# Recognition of a prohead protease by a nanobody

The target was a protein annotated as a prohead protease, and the sequence used may represent a single domain of it. The site lay across a set of strands and their adjoining loops, where nonpolar side chains were mixed with several acidic ones.

Target sequence: MDKKKYLLKVLNSKEIIDMLPDKRVYFLHAVNPDKKLYLEYEIVNEYGVEYSEGNEDYTTYIVQLDIFSTGDYTELENTVKRIMIHNGFNRDMAADLYEKETGLYHCAMRFNISLPMD

Starting nanobody (VHH): EVQLVESGGRLVRTGGSLRLSCAASGSTSLIYEMGWFRQAPGKEREVVALIKVFSGAAWHADFVKGRFTISRDNAKNTVYLQMNSLKPEDTAVYYCAAASLGASGKYWGQGTQVTVSS

The two are predicted to dock like this:
């Protein structure tokens, strides 16, 4: 299974996309985003894990999502969290920041998922 | 608990070049982005360049594109700013910054002075 294609399918869900002024998510660094609200994604790391209970080897993928907004991002944050969990991701951690130099609120979130190798 | 130490700031002539360094130490495993900011006398601090720690993807502000290049040594948690074609308006204190999961704000170095003479 293509991990980047799967992640993008999940992030392109109607509930998420409808909240975004640009109607898209951005890989790594957004190019000319609507600063009202946008989302960046990155696959941060991957590593193999051993099988359990007769299953084949799995690969764990670490994903980071970054929400930026001039205002309140809470509804998008909650929607993304819910949709990611429903699609097999586990939430690792999150941080809320204010980027004074750009005037943007910033929510950084990290998730993981284990997918079968082949 | 991240410490950032900048070095390399000095007096250079217009048209000259300079390389700044920033070494990160402490609890660095959750740093996901590092960057360079600058503050000229009487002006607000502004973002110069950013680099994603894991992918190495770089972003540069328009006012330095083609002249400055951010880079990172993955093994040493060190970022660099190569500054070419320096102009008097580049005179500023340059700050290294790091964004980390679990932190409520960015970590900042103490700054290094760059002065570009006419």
């Amino acid at each position: 299974m293509d991990k980047k294609k799967y992640l993008l399918k999940v992030l392109n869900s109607k509930e998420i996309i409808d909240m975004l002024p640009d109607k898209r998510v951005y890989f790594l660094h957004a190019v000319n985003p609507d600063k009202k609200l946008y989302l960046e994604y990155e696959i941060v790391n991957e590593y193999g894990v051993e099988y359990s209970e007769g299953n084949e080897d799995y690969t764990t993928y670490i994903v980071q999502l970054d929400i930026f907004s001039t205002g309140d991002y809470t509804e998008l944050e909650n929607t993304v969290k819910r949709i990611m969990i429903h699609n097999g991701f586990n939430r690792d951690m999150a941080a809320d920041l204010y980027e004074k130099e750009t005037g943007l609120y910033h929510c950084a979130m990290r998730f993981n998922i284990s997918l079968p190798m082949d | 608990e991240v410490q950032l130490v900048e070095s390399g700031g000095r007096l250079v002539r217009t048209g000259g070049s300079l390389r700044l360094s920033c070494a990160a130490s402490g609890s660095t495993s959750l740093i996901y982005e590092m960057g360079w900011f600058r503050q000229a006398p009487g002006k607000e601090r502004e973002v110069v360049a950013l680099i994603k720690v894991f992918s190495g993807a770089a972003w540069h502000a328009d006012f330095v594109k083609g002249r400055f290049t951010i880079s990172r040594d993955n093994a040493k948690n060190t970022v660099y700013l190569q500054m070419n074609s320096l102009k008097p308006e580049d005179t500023a204190v340059y700050y290294c910054a790091a964004a980390s999961l679990g932190a409520s704000g960015k970590y900042w170095g103490q700054g290094t002075q760059v002065t570009v003479s006419s």

All structures and binding effects described here were predicted by computation, and nothing was measured. Residues are numbered sequentially along each chain, without an antibody numbering scheme.

All three of the nanobody's binding loops (CDRs) met the site, while its framework residues Phe37, Arg45 and Trp108 gathered around target Glu101. Each step made one or more replacements in the template, meaning the best design up to that point.

## CDR1 and CDR2 against the strands

In step 1, binder Tyr32 to Phe gave a predicted gain and was carried forward. Both rings lay against target Gln64, His106 and Ala108, which suggests that the ring did the useful work and the hydroxyl was poorly accommodated. Elsewhere, binder Ser55 reached target Leu28, binder Leu101 reached target Ala94, and target His29 exchanged a hydrogen bond with binder Glu33 for one with the backbone of binder Ala57.

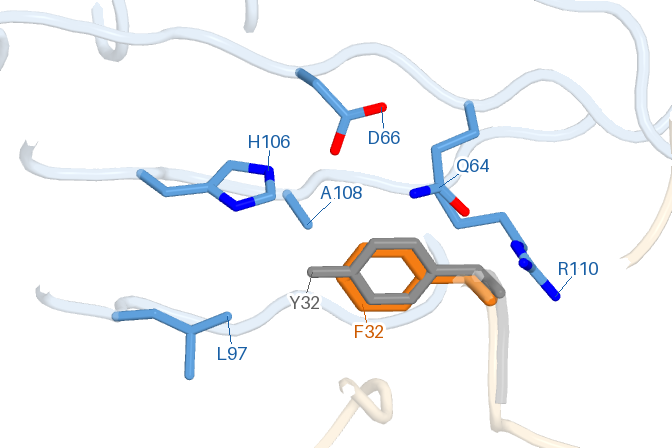
Tyr32 to Phe, with the old side chain gray, the new one orange, and target residues including Gln64, His106 and Ala108 blue. Each close-up shows one of several predicted models, with close polar atoms joined by dashes; some don't hold up in repeat predictions, and the text doesn't count them.

Step 2, Lys52 to Arg in CDR2, brought a predicted gain and supplied the new template. Lysine had touched target Leu28 and His29 and formed salt bridges with Glu40 and Asp66. Arginine kept Leu28 and Asp66, left His29, and paired with Glu42 in place of Glu40. Its broad guanidinium group may have spanned these carboxylates better. Binder Ser55 also gained a hydrogen bond to target Glu42, while it and Ala57 loosened their hold on the target's Leu28–His29 loop.

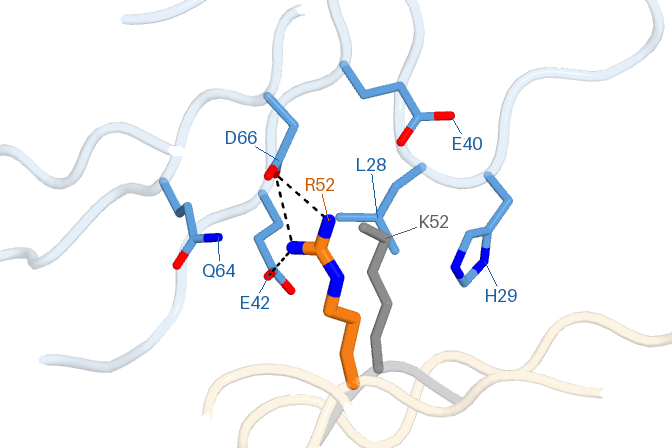
Lys52 to Arg among target Leu28, Glu40, Glu42 and Asp66.

Binder Phe32 to Asn, in step 3, caused a large predicted loss. The variant could not be placed reliably on the target. A short polar amide was probably unable to cover the surface that the ring had occupied over target Gln64, His106 and Ala108.

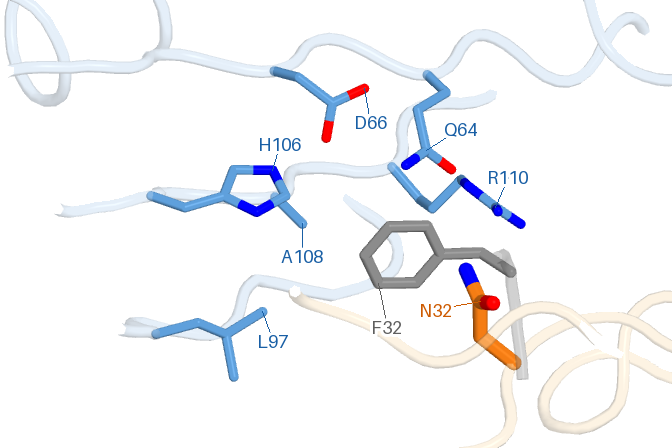
Phe32 to Asn beside target Gln64, His106 and Ala108.

Step 4 changed Ser55 to Tyr in CDR2, with a predicted loss. Serine had hydrogen-bonded to target Glu42, whereas tyrosine rested against target Phe27 and Glu42 and bonded to the latter through the backbone. The added packing apparently did not compensate for displacing a small, well-positioned hydroxyl.

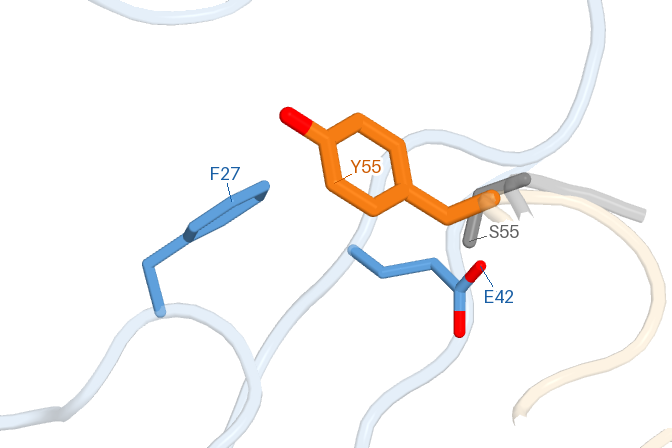
Ser55 to Tyr with target Phe27 and Glu42.

## CDR3 and the edge of the site

For step 5, Ala103 to Gly in CDR3, the predicted loss was large. Alanine had only grazed target Ala95, Asp96 and Leu97, and glycine made no lasting contact. Although contacts appeared elsewhere, the backbone hydrogen bond between binder Gly102 and target Ala94 disappeared. The alanine may therefore have served mainly to restrain the loop in a shape that allowed this bond.

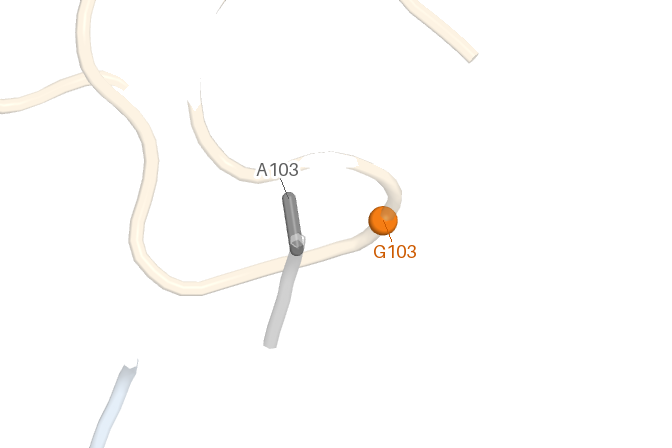
Ala103 to Gly, with no target residue near enough to be drawn.

Step 6 combined Leu30 to Ala in CDR1 with Ser104 to Asp and Gly105 to Glu in CDR3. The result was a predicted gain, and all three entered the template. Position 30 largely withdrew from target Met93. As before, position 104 only brushed target Asp96 and Leu97, and position 105 brushed Leu97. These contacts did not explain the gain, and this step alone could not assign it to one replacement.

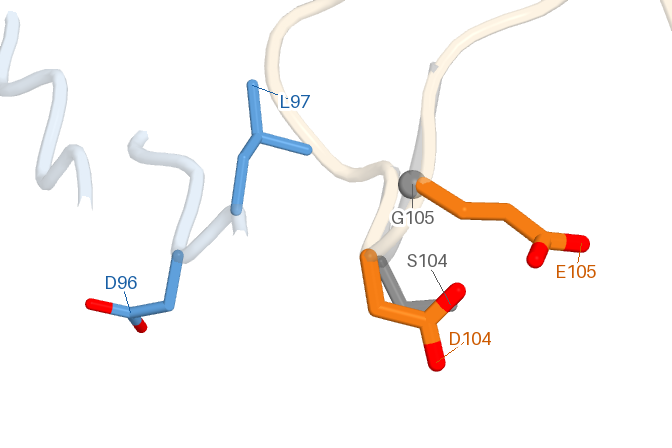
Ser104 to Asp and Gly105 to Glu near target Asp96 and Leu97.

## The acidic cluster and the surface around target Met93

Binder Arg52 to Tyr, Ser55 to His and Leu101 to Glu together produced a large predicted loss in step 7. No dependable model of the complex emerged. Tyrosine could not reproduce the salt bridges to target Glu42 and Asp66, histidine replaced another partner of Glu42, and glutamate put a charge where leucine had met target Met93, Ala94 and Arg110. Any of these could have contributed.

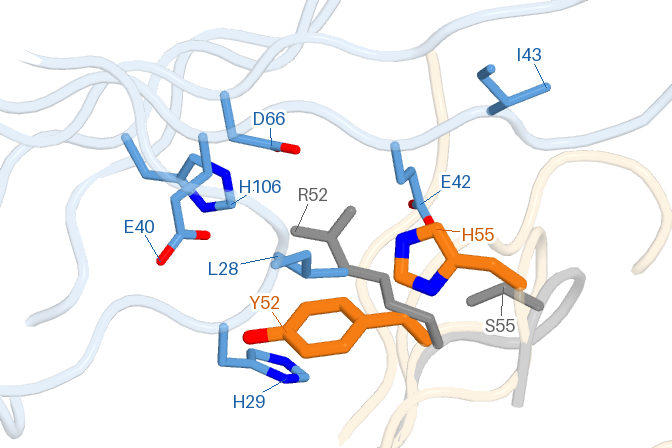
Arg52 to Tyr and Ser55 to His, laid onto the template's pose, near target Glu40, Glu42 and Asp66.

Step 8 introduced binder Ala58 to Thr, Leu101 to Trp and Asp104 to Ser, and led to a large predicted loss. Position 58 stayed at the fringe of target His29. Tryptophan extended the leucine's contacts to target Gln64, Ala108 and Met109, and serine made a backbone hydrogen bond with target Tyr98. However, binder Phe32 left target Gln64, and binder Arg45 lost its salt bridge to target Glu101. The new contacts seem to have come at the expense of more useful ones.

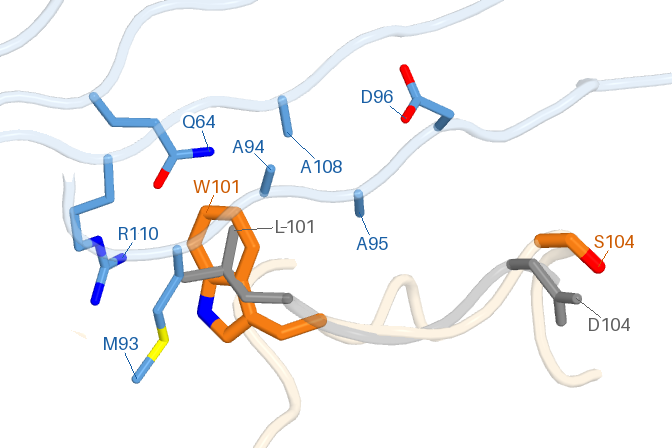
Leu101 to Trp and Asp104 to Ser with target Gln64, Met93, Asp96 and Arg110.

A predicted loss followed step 9, which returned binder Ala30 to Leu. The longer side chain again lay against target Met93, yet the template with alanine was preferred. This isolated position 30 as a likely contributor to step 6. The contact itself did not reveal why leucine was disfavored.

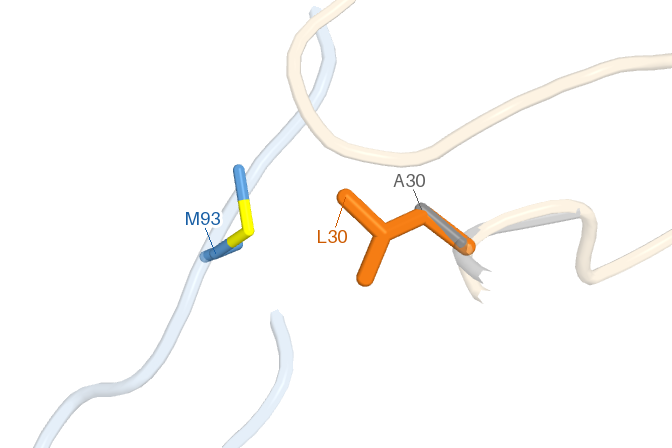
Ala30 to Leu next to target Met93.

In step 10, binder Arg52 to Lys, Leu101 to Ile and Asp104 to Met gave a large predicted loss, and the binding arrangement became uncertain. Lysine had already compared poorly with arginine in step 2. Isoleucine, which branches nearer the backbone, may also have fitted less well against target Met93 and Ala94, but the three effects could not be separated.

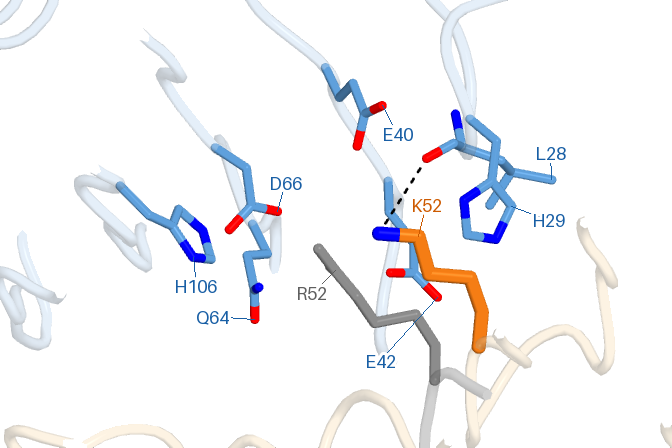
Arg52 to Lys among target Leu28, Glu40, Glu42 and Asp66.

## CDR1 and CDR3 around target Leu97

Step 11 took binder Phe32 to Gln, at a large predicted loss and with no convincing placement on the target. Glutamine is longer than asparagine but fared similarly, so reach alone seemed insufficient. Across the residues tried here, the surface at target Gln64, His106 and Ala108 appeared to prefer a flat, nonpolar ring.

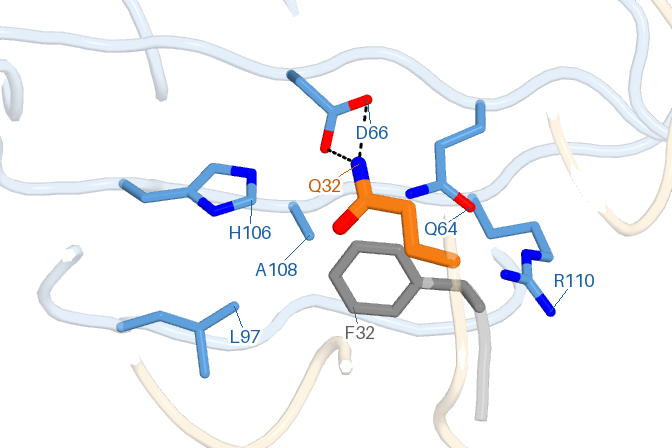
Phe32 to Gln beside target Gln64, His106 and Ala108.

The binder replacements of step 12, Ala30 to Val, Ala103 to Tyr and Asp104 to Tyr, resulted in a large predicted loss. The original residues had only skimmed target Met93 and the stretch from Ala95 to Leu97, and the variant had no well-defined pose. Two bulky rings may have crowded that strand or reshaped CDR3, although an effect of valine could not be excluded.

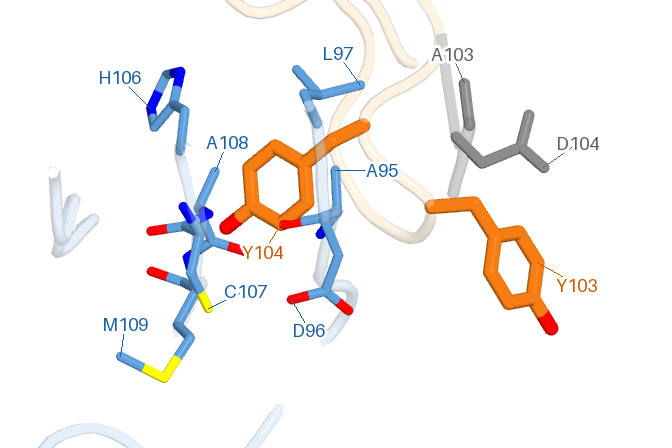
Ala103 to Tyr and Asp104 to Tyr, superimposed on the template's pose, near target Ala95, Asp96 and Leu97.

Binder Glu105 to Thr, in step 13, left predicted binding essentially unchanged, and the template kept glutamate. Either side chain made only glancing contact with target Leu97, so a charge here seemed dispensable. Binder Asp104 now lay against target Asp96 and hydrogen-bonded to its backbone, a benefit perhaps offset by the approach of their like charges.

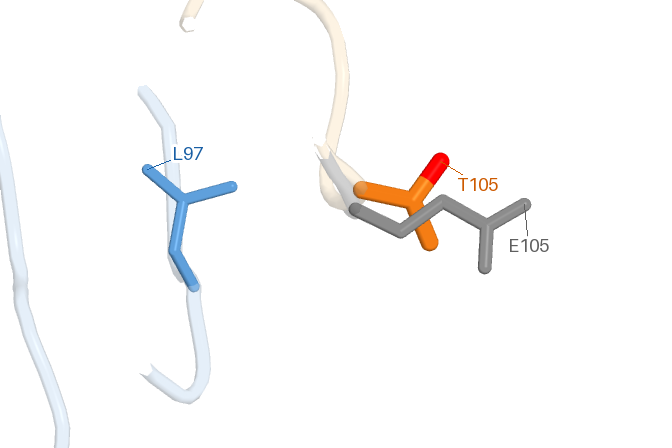
Glu105 to Thr next to target Leu97.

## CDR3 at target Ala94 and CDR2 at target His29

Step 14, binder Leu101 to Gly, incurred a large predicted loss. The complex could no longer be modelled with confidence. Glycine removed the side chain that had covered target Met93, Ala94 and Arg110, probably depriving CDR3 of a nonpolar anchor while making it more flexible.

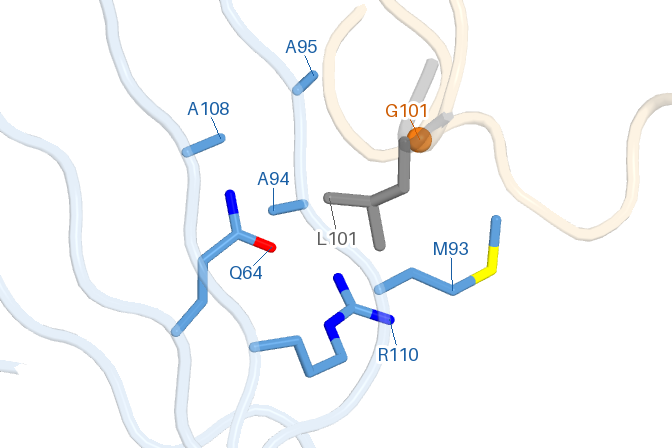
Leu101 to Gly, placed in the template's pose, with target Met93, Ala94 and Arg110.

Made alone in step 15, binder Leu101 to Trp gave a large predicted loss. The indole kept the leucine's partners and added target Gln64, Ala95 and Ala108, while binder Asp104 gained a backbone hydrogen bond with target Tyr98. As in step 8, binder Phe32 lost contact with target Gln64. Tryptophan was thus sufficient for a loss of this size, possibly because it intruded on the surface that Phe32 used.

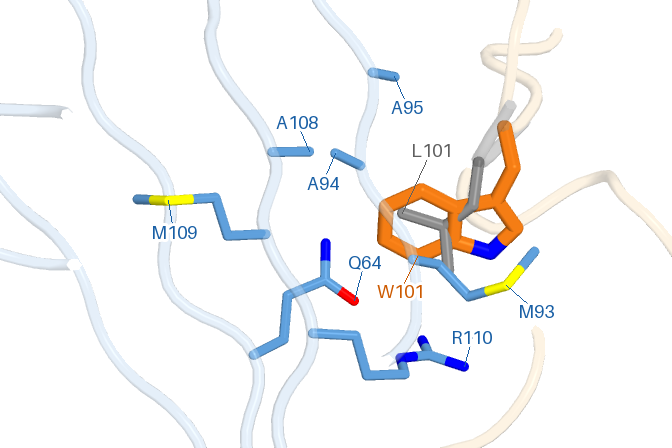
Leu101 to Trp against target Gln64, Met93, Ala108 and Arg110.

Step 16 changed Arg52 to Phe, Ala57 to Leu and Trp59 to Gln in CDR2, and the predicted loss was large. With no trustworthy pose, only the former contacts offered an explanation. The variant lacked both the charge that had paired with target Glu42 and Asp66 and the ring that had rested on target His29, and it added bulk near target Leu28. The share of each replacement remained unknown.

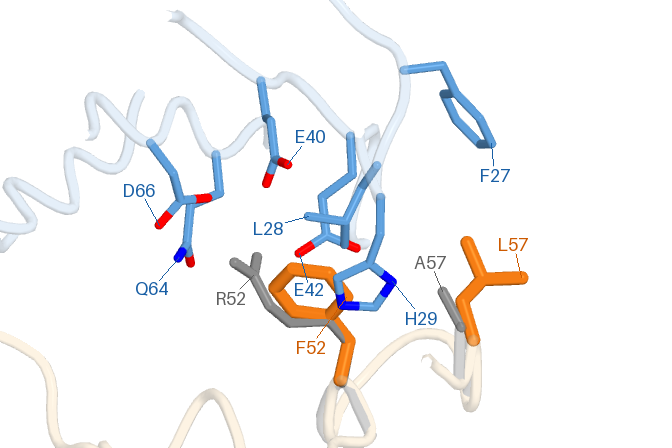
Arg52 to Phe and Ala57 to Leu, overlaid on the template's pose, near target Leu28, His29, Glu42 and Asp66.

In step 17, binder Gly102 to Phe produced a large predicted loss and left the nanobody's position unresolved. Glycine had formed a backbone hydrogen bond with target Ala94. So close an approach may have left no room for a ring, or required a backbone shape that glycine adopts more easily.

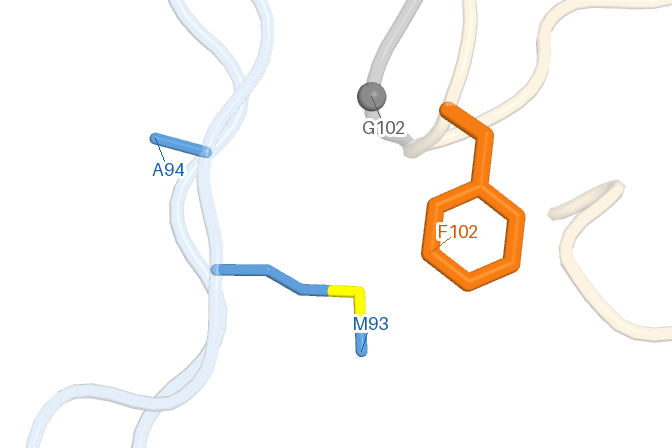
Gly102 to Phe beside target Met93 and Ala94.

## The interface as a whole

The best design was the template from step 6, which carried Leu30 to Ala, Tyr32 to Phe, Lys52 to Arg, Ser104 to Asp and Gly105 to Glu. It showed a large predicted gain over the start, and its interface was modelled with moderate confidence.

Final nanobody: EVQLVESGGRLVRTGGSLRLSCAASGSTSAIFEMGWFRQAPGKEREVVALIRVFSGAAWHADFVKGRFTISRDNAKNTVYLQMNSLKPEDTAVYYCAAASLGADEKYWGQGTQVTVSS

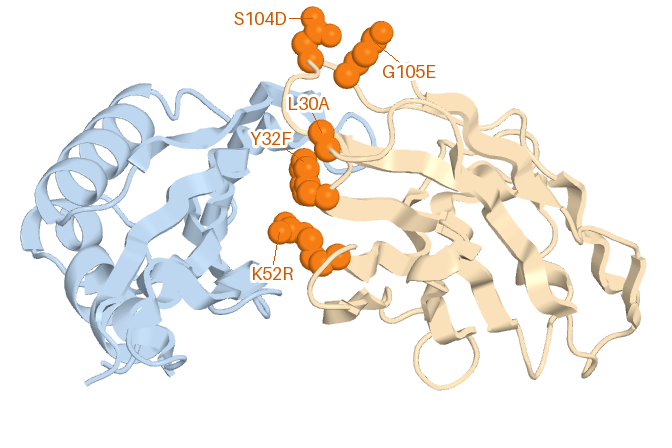
The final complex, with the target pale blue, the binder pale orange, and side chains that differ from the start as orange spheres.

The predictions favored three main anchors on the binder: a nonpolar aromatic ring at position 32 against target Gln64, His106 and Ala108; arginine at 52 for target Glu42 and Asp66; and leucine at 101 over target Met93, Ala94 and Arg110. Around them, small binder residues were preferred, namely Ala30, Ser55 with its hydrogen bond to target Glu42, and Gly102 and Ala103, which appeared to support backbone pairing with target Ala94. Position 105 tolerated either glutamate or threonine.

Other contacts were present but never tested individually. Binder Glu33 and Trp59 met target His29, binder Phe54 lay on target Val44 and Arg110, binder Lys106 paired with target Glu99, and the framework held target Glu101.

The predictions argued against polar amides at binder position 32, glycine or tryptophan at 101, aromatic bulk at 55 or 102, and glycine at 103. At positions 30, 55 and 101, a larger side chain touched more of the target and still brought a predicted loss, so the fit of each residue among its neighbors appeared to matter more than the extent of its contact.